# Nanobody design against an HPr family phosphocarrier from Bacillota

Target sequence: MIVRELEVLNELGFHSRVACRITRSAGEFQSSVHVKKNGQSFDLKNVTGVMMANAKHGDVVTVEIEGPDEEAAAAAMEKLFAEKFGER

Starting nanobody (both chains are numbered sequentially, without an antibody scheme): QVQLQESGGGLVQAGGSLRLSCAASGSLSSILATGWYRQAPGKQRELVAHSFLGIFANYADSVKGRFTISRDNAKNTVYLQMNSLKPEDTAVYYCNAETLRPGDTLDEYWGQGTQVTVSS

A model of the two together, with the target as the first chain:
């Protein structure tokens, strides 16, 4: 299992278009991908899970990745967050 | 399936307020998310307010504290309350609604837009 602390850098945070981009990226991997926030776990492989995390601009979220391709999945999530989900 | 019709735009002085309405042809309870976008002349359309299931709302920094998205499911209507308006808020405002199909595919629906003009 890989654990990453990732900052939400885009102005509008986790809204519907961002949720779709996250689920598309996470869905490419066999590993599970979850955000932990306020003692709850949210699956980043579905749009509702991403939206329920309700991450805002400036939030630092804990992303947990576990599975056979977990290193590649973690790298993909790090890149996606760093690129502001393509919103620049 | 979902048709959206905006109203409430117009000319207003700086510091004034407007409330935009967006009437939906389908039940809002089946809609995952609603939003308001705006497009000023020569600029790209930008998201200014987004609401997920009426539970969470997100705002662009330029409108935080001044704009409020809300909905009335009984009237099948989404609102954007715009306070402390500035000339830079001048734009065509579009209502957006999104439904989620199986497989996490979003269907998006758009209104025709309503003009908001803020004079200095």
């Amino acid at each position: 299992m890989i654990v990453r602390e990732l900052e939400v850098l885009n102005e509008l945070g986790f809204h519907s278009r961002v949720a779709c981009r996250i689920t598309r990226s996470a869905g490419e991997f066999q590993s599970s991908v979850h955000v932990k926030k306020n003692g709850q776990s949210f699956d980043l492989k579905n749009v509702t899970g991403v939206m329920m995390a309700n991450a805002k601009h400036g939030d630092v979220v804990t992303v947990e990745i576990e599975g056979p391709d977990e290193e590649a999945a973690a790298a993909a999530m790090e890149k996606l967050f760093a690129e502001k989900f393509g919103e620049r | 399936q979902v048709q959206l019709q905006e109203s409430g735009g117009g000319l207003v002085q700086a510091g004034g307020s407007l409330r935009l309405s967006c009437a939906a042809s389908g039940s809002l309870s089946s809609i995952l998310a609603t939003g308001w976008y705006r497009q000023a002349p020569g600029k790209q359309r930008e998201l200014v307010a987004h609401s997920f299931l009426g539970i969470f709302a997100n705002y662009a920094d330029s409108v935080k504290g001044r704009f409020t998205i809300s909905r009335d499911n009984a009237k099948n209507t989404v609102y954007l309350q715009m306070n402390s308006l500035k000339p830079e808020d001048t734009a065509v405002y579009y209502c957006n609604a999104e439904t989620l199909r199986p497989g996490d595919t979003l269907d998006e629906y758009w209104g025709q837009g309503t003009q908001v003009t803020v004079s200095s």

All structures and binding outcomes here are computed predictions; none comes from an experiment.

## Around the target's Ser16 and the binder's CDR3

Trial 1 applies Y59F/E98M to the starting design, the current lead. The binder's Tyr59 grazes the target's Glu11 and Leu12, and its Glu98 hydrogen-bonds to the target's Ser16. How would you characterise the impact on the bound state?

Prediction: It is destabilised. Met98 only rests against Ser16, Phe59 grazes Leu12, and neighbouring CDR3 contacts shift. The lost hydrogen bond is a plausible cause, though neither edit is tested alone.

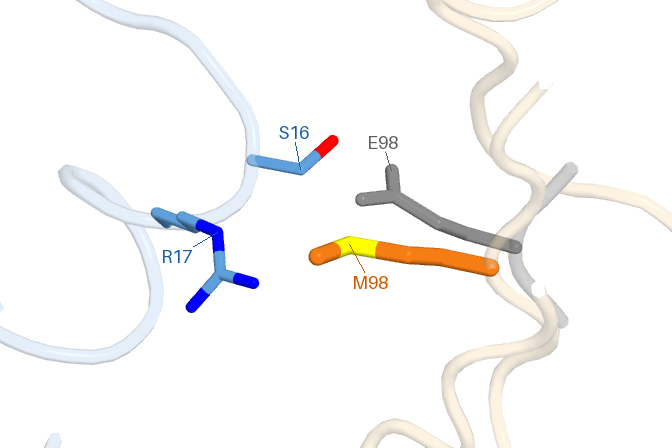
E98M beside the target's Ser16 and Arg17, with the old side chain gray, the new one orange and target residues blue. Dashes in these pictures mark polar contacts in a single prediction; the text goes by what most predictions agree on, which may be fewer bonds.

Trial 2 is A33V/Y59L. The binder's Ala33, in CDR1, lightly touches the target's Ser16, while Tyr59 skims Glu11 and Leu12. Is the effect on affinity enhancing, neutral or detrimental?

Prediction: Detrimental. Val33 reaches the target's Met51 and Leu59 grazes Leu12, but the binder's His50 loses hold of Ser16 and its Asn58 loses a hydrogen bond to the Leu12 backbone. Extra bulk at 33 may disturb this region, though Y59L could contribute.

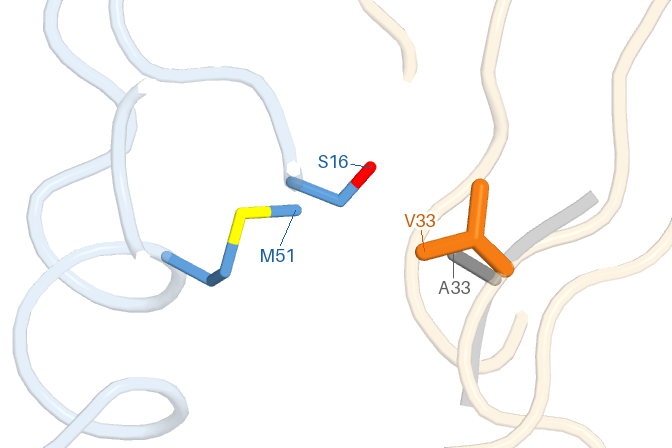
A33V with the target's Ser16 and Met51.

Trial 3 is T105Y, at a CDR3 threonine with no lasting target contact. Should it be avoided?

Prediction: Not necessarily; it is neutral. Tyr105 also finds no steady partner, and the edit is not kept.

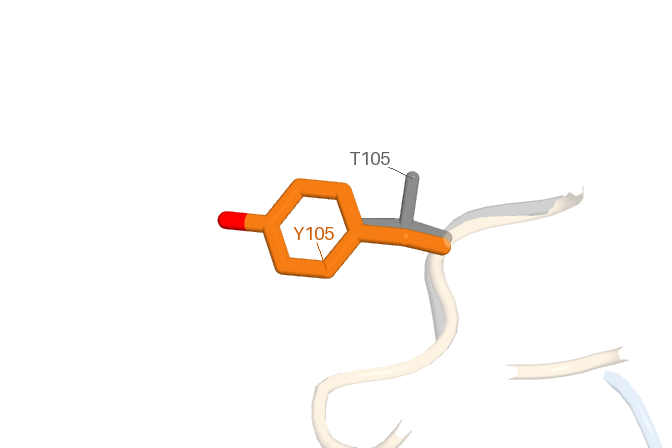
T105Y, with no target residue near enough to draw.

## The target's methionine patch

Trial 4 is F52G, removing a CDR2 ring that lies against the target's Met51 and Met52. Claim: the variant and the current lead bind about equally. True or false?

Prediction: False; the variant binds better and becomes the current lead. Gly52 hardly reaches Met51, but the binder's Leu32 now packs on Met51 and its Leu53 on both methionines. The ring may have been keeping these leucines from a nonpolar surface that suits them. The gain comes despite Asn58 losing its bond to the target's Leu12 backbone.

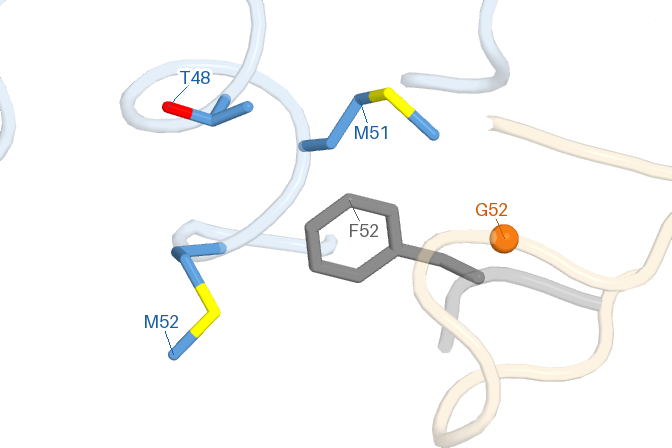
F52G with the target's Thr48, Met51 and Met52.

Trial 5 is L32F, enlarging the CDR1 leucine that now sits on the target's Met51. What happens to the bound state?

Prediction: It is essentially unaltered, so Leu32 stays. Phe32 covers the target's Ser16, Val47 and Met51, while the binder's Leu100 loses Val47. One contact may simply replace another.

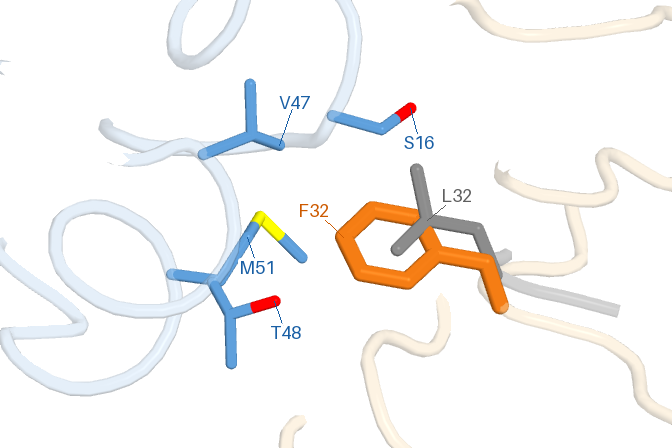
L32F with the target's Ser16, Val47, Thr48 and Met51.

Trial 6 is F56Y, adding a hydroxyl to a CDR2 ring that contacts the target's Met52 and Asn54. How would you classify its effect on affinity?

Prediction: Detrimental. Tyr56 keeps Asn54 but trades Met52 for Met51, and the binder's Asn58 regains its bond to the Leu12 backbone. A polar tip may fit poorly beside the methionines.

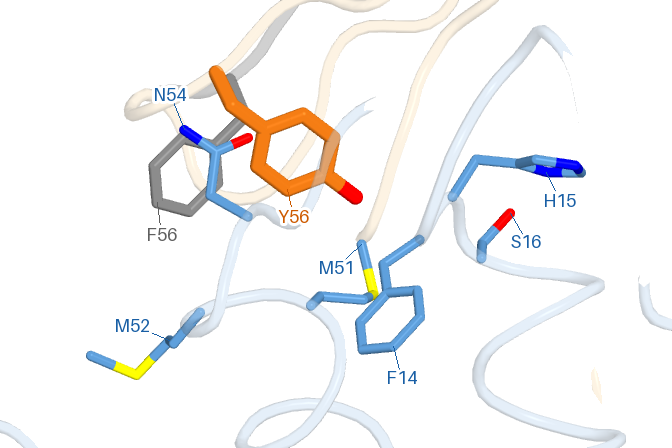
F56Y with nearby target residues, including Met51, Met52 and Asn54.

## The binder's CDR2 and its neighbours

Trial 7 is H50Y. The binder's His50 packs on the target's His15 and Ser16, hydrogen-bonding to both the side chain and backbone of Ser16. Is this an edit to avoid?

Prediction: Yes, binding drops. Tyr50 keeps His15 and the backbone bond but loses the serine side chain. The binder's Leu47 also leaves His15, and its Asn58 stops packing on Leu12. Tyrosine is probably too long to reproduce histidine's geometry.

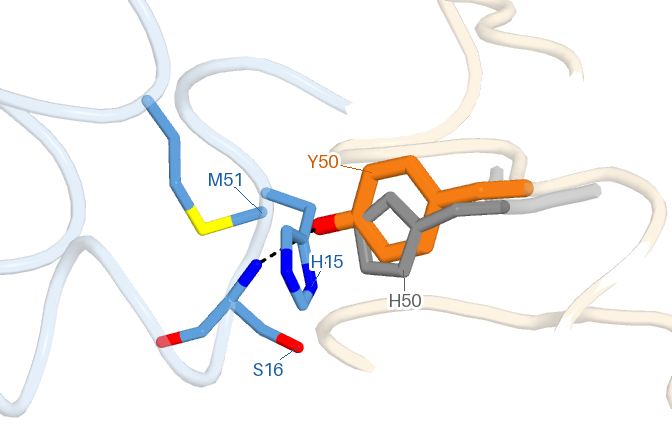
H50Y with the target's His15, Ser16 and Met51.

Trial 8 is L53E/L106Y. The binder's Leu53 covers the target's Met51 and Met52, and its Leu106 rests on Cys20. True or false: this variant binds about as well as the current lead?

Prediction: False; it binds far worse, and no reliable pose emerges. A charge against the methionines or a large ring against Cys20 could be responsible.

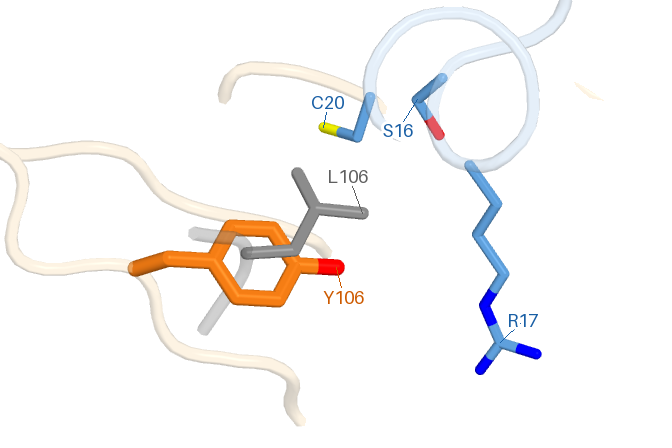
L106Y, laid onto the earlier design's pose, with the target's Ser16, Arg17 and Cys20.

Trial 9 is A33L, at the alanine that just reaches the target's Ser16 and Met51. How does the bound state respond?

Prediction: It is strongly destabilised. Leu33 packs on both residues, but the binder's His50 loses both hydrogen bonds to Ser16, and its Leu47 loses His15. As with valine, a larger side chain seems to crowd out a more valuable interaction.

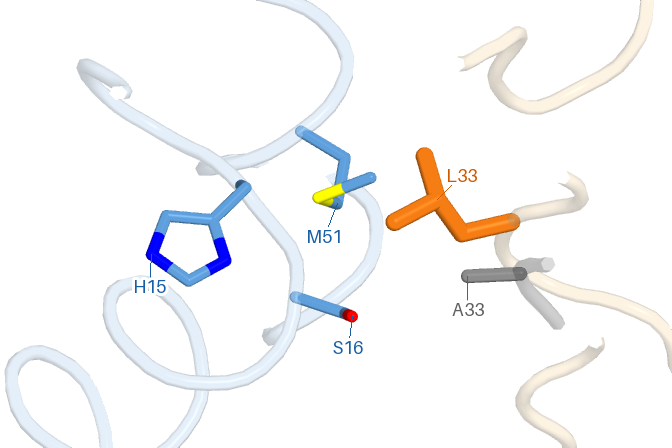
A33L with the target's His15, Ser16 and Met51.

Trial 10 is L32G/N58D. The binder's Leu32 contacts the target's Met51, while its Asn58 packs on Leu12 and hydrogen-bonds to Lys56. Enhancing, neutral or detrimental?

Prediction: Severely detrimental, leaving no trustworthy pose. Glycine removes a nonpolar side chain, and aspartate replaces an amide that can donate hydrogen bonds with a charge. Either could matter.

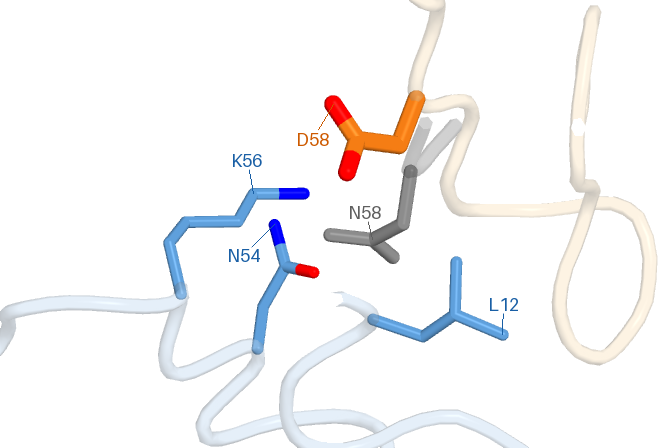
N58D with the target's Leu12, Asn54 and Lys56.

Trial 11 is L53D, changing only the leucine that spans the target's Met51 and Met52. Should it be avoided?

Prediction: Yes, binding weakens. Asp53 makes no steady contact, probably because a carboxylate prefers water to methionine. Added hydrogen bonds, from the binder's Asn58 to the Leu12 backbone and its Asp104 to Thr23, do not compensate.

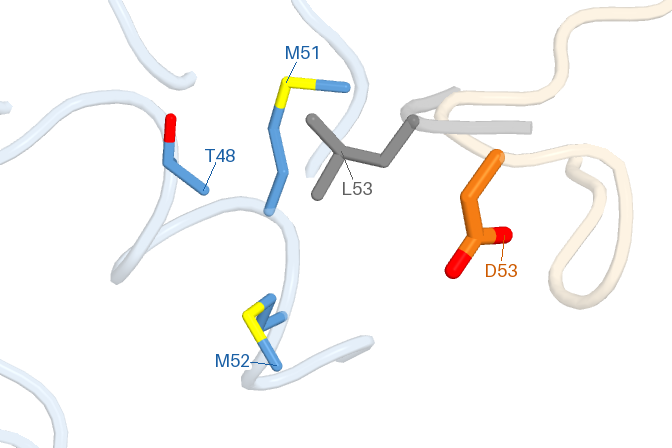
L53D with the target's Thr48, Met51 and Met52.

## CDR3 along the target's Arg17–Arg24 helix

Trial 12 is D104R, reversing the charge of a binder residue that packs on the target's Val47. Claim: binding stays about the same. True or false?

Prediction: True, and Asp104 stays. Arg104 touches the target's Thr23, Arg24 and Val47, with hydrogen bonds from its own backbone to Arg24 and to the backbone of Lys45. The binder's Thr105 also bonds to Arg24. Placing a positive charge near basic residues may offset these additions.

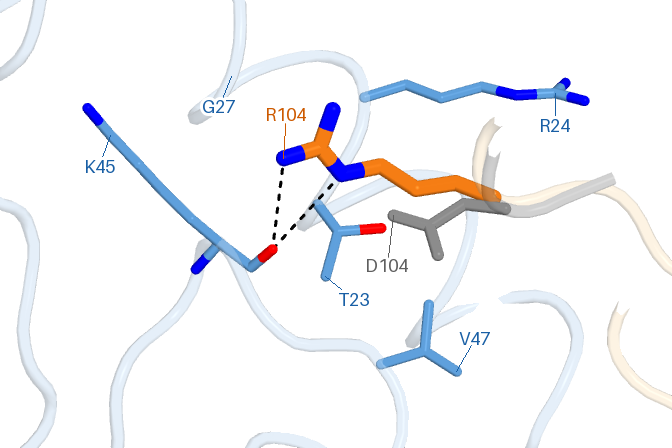
D104R with the target's Thr23, Arg24, Gly27, Lys45 and Val47.

Trial 13 is L106F/E108I. The binder's Leu106 sits on the target's Cys20, and its Glu108 forms a salt bridge with Arg17. What is the impact on the bound state?

Prediction: It is greatly destabilised, and the nanobody docks differently. Phe106 contacts the target's Ser16, Ala19, Cys20, Val47 and Met51, while Ile108 moves to Val47, Thr48 and Met51. This broad nonpolar packing apparently cannot replace the original arrangement and its salt bridge.

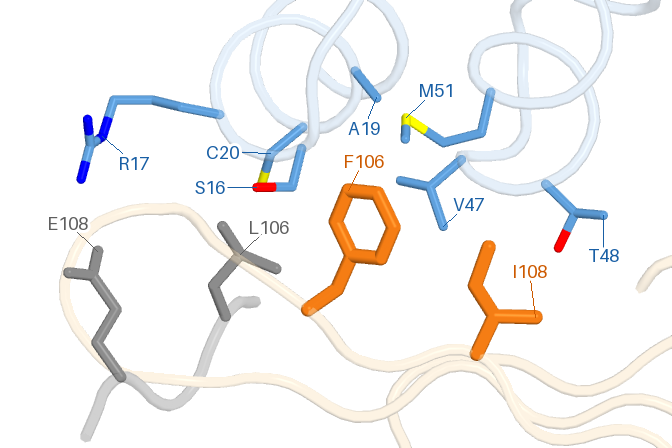
L106F/E108I with nearby target residues, including Arg17, Cys20, Val47 and Met51.

Trial 14 is L32F/T105Y. The binder's Leu32 lies on the target's Met51, and Thr105 has no steady partner. How would you classify the pair's effect on affinity?

Prediction: Neutral, so neither edit is kept. Phe32 again spreads across Ser16, Val47 and Met51, and Tyr105 brushes the target's Arg24. A salt bridge appears between the binder's Glu46 and the target's Arg88, without evident benefit.

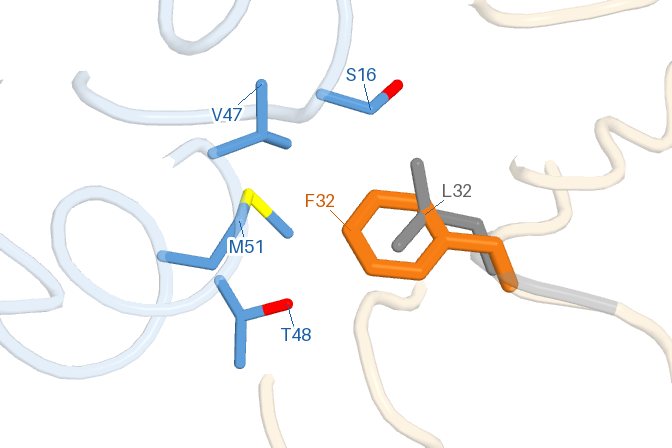
L32F with the target's Ser16, Val47, Thr48 and Met51.

Trial 15 is L106I/E108L, altering the binder residues that meet the target's Cys20 and Arg17 respectively. Should this pair be avoided?

Prediction: Yes, binding falls sharply and the pose becomes uncertain. Leucine cannot pair with arginine's charge, which is a likely factor, although isoleucine's different branching may also hurt.

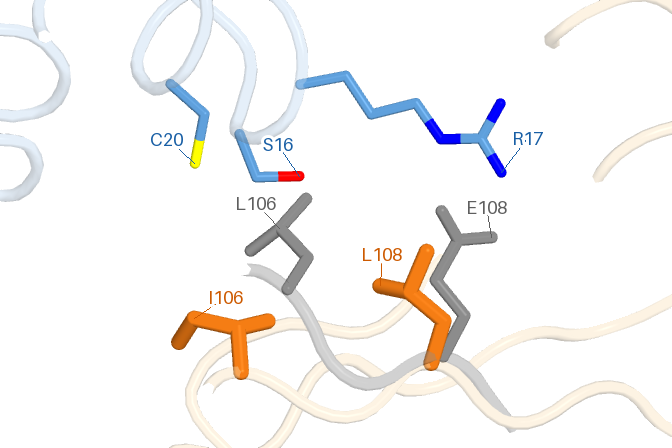
L106I/E108L, laid onto the earlier design's pose, with the target's Ser16, Arg17 and Cys20.

Trial 16 is R101V/T105Y, at two CDR3 positions lacking steady target contacts. True or false: the variant and the current lead bind about equally?

Prediction: False; the variant binds better and becomes the current lead. Val101 has no steady partner, but Tyr105 now packs on the target's Arg24. The binder's Asp104 bonds to Thr23, and its Glu46 pairs with Arg88. Since T105Y brought no gain in earlier settings, removing Arg101 may help the loop settle near this basic helix, but R101V is never tested alone.

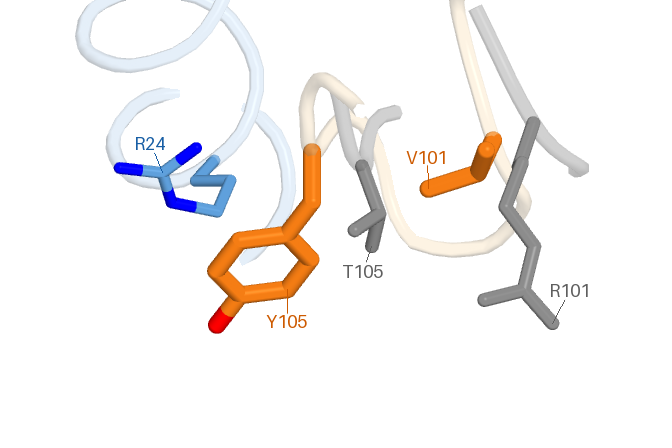
R101V/T105Y with the target's Arg24.

## Where CDR2 and CDR3 meet the target

Trial 17 is F56L/E108D. In the current lead, Phe56 packs on the target's Met51, Met52 and Asn54, while Glu108 only grazes Arg17. How would you characterise the impact on the bound state?

Prediction: It is stabilised, and the variant becomes the current lead. Leu56 keeps the same partners, and Asp108 forms a salt bridge with Arg17. The shorter acid may position its charge better, though the leucine could share the credit.

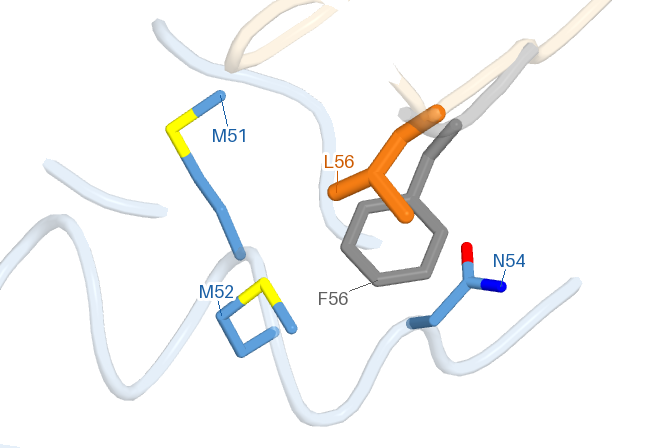
F56L with the target's Met51, Met52 and Asn54.

Trial 18 is H50Y/D108A. The binder's His50 packs on the target's His15 and Ser16 and hydrogen-bonds to the latter, while its Asp108 pairs with Arg17. Is the effect enhancing, neutral or detrimental?

Prediction: Strongly detrimental, with no dependable pose. H50Y was already unfavourable alone, and losing the salt bridge probably compounds it.

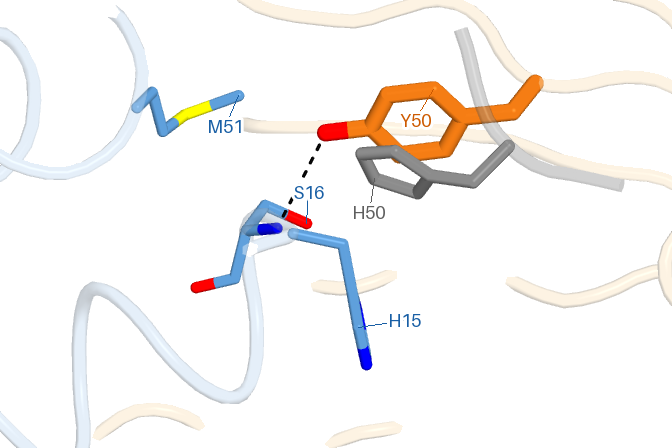
H50Y with the target's His15, Ser16 and Met51.

## What this target wants from a binder

The best design comes from trial 17. It carries F52G/F56L/R101V/T105Y/E108D and is predicted to bind far better than the start, with a confidently modelled interface.

Its sequence: QVQLQESGGGLVQAGGSLRLSCAASGSLSSILATGWYRQAPGKQRELVAHSGLGILANYADSVKGRFTISRDNAKNTVYLQMNSLKPEDTAVYYCNAETLVPGDYLDDYWGQGTQVTVSS

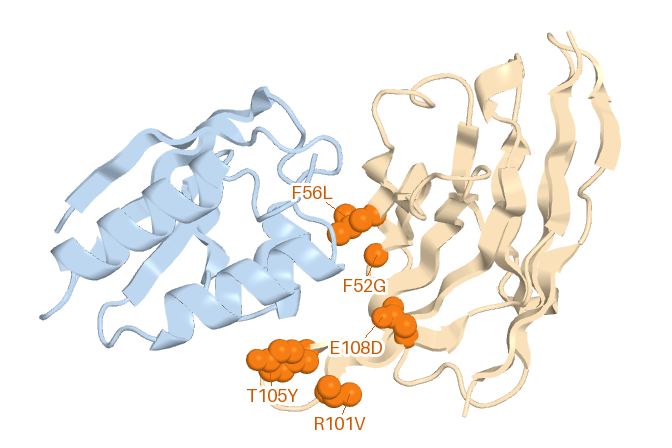
The final complex, with the target pale blue, the binder pale orange and side chains that differ from the start as orange spheres.

At the target's Met51 and Met52, the predictions favor nonpolar cover from the binder's Leu32, Leu53, Ile55 and Leu56, with glycine at 52 apparently making room. Avoid an acid at 53 or tyrosine at 56.

Around the target's Ser16, they favor hydrogen bonds from His50 and Glu98, with a small alanine at 33. Avoid tyrosine at 50 or extra bulk at 33. Nearby, the binder's Leu47 packs on the target's Leu12 and His15, and its Asn58 bonds to Lys56.

At the target's Arg17, they favor acidic partners, supplied by Glu98 and Asp108, with Leu106 against Cys20. Every variant lacking an acid at 108 is predicted to bind far worse, although each carries a second edit. Near Arg24, they favor Tyr105 combined with Val101.

Extra contacts alone, as with Phe32 or Arg104, bring no predicted gain. The predictions favor close nonpolar packing that leaves the interactions with Ser16 and Arg17 intact.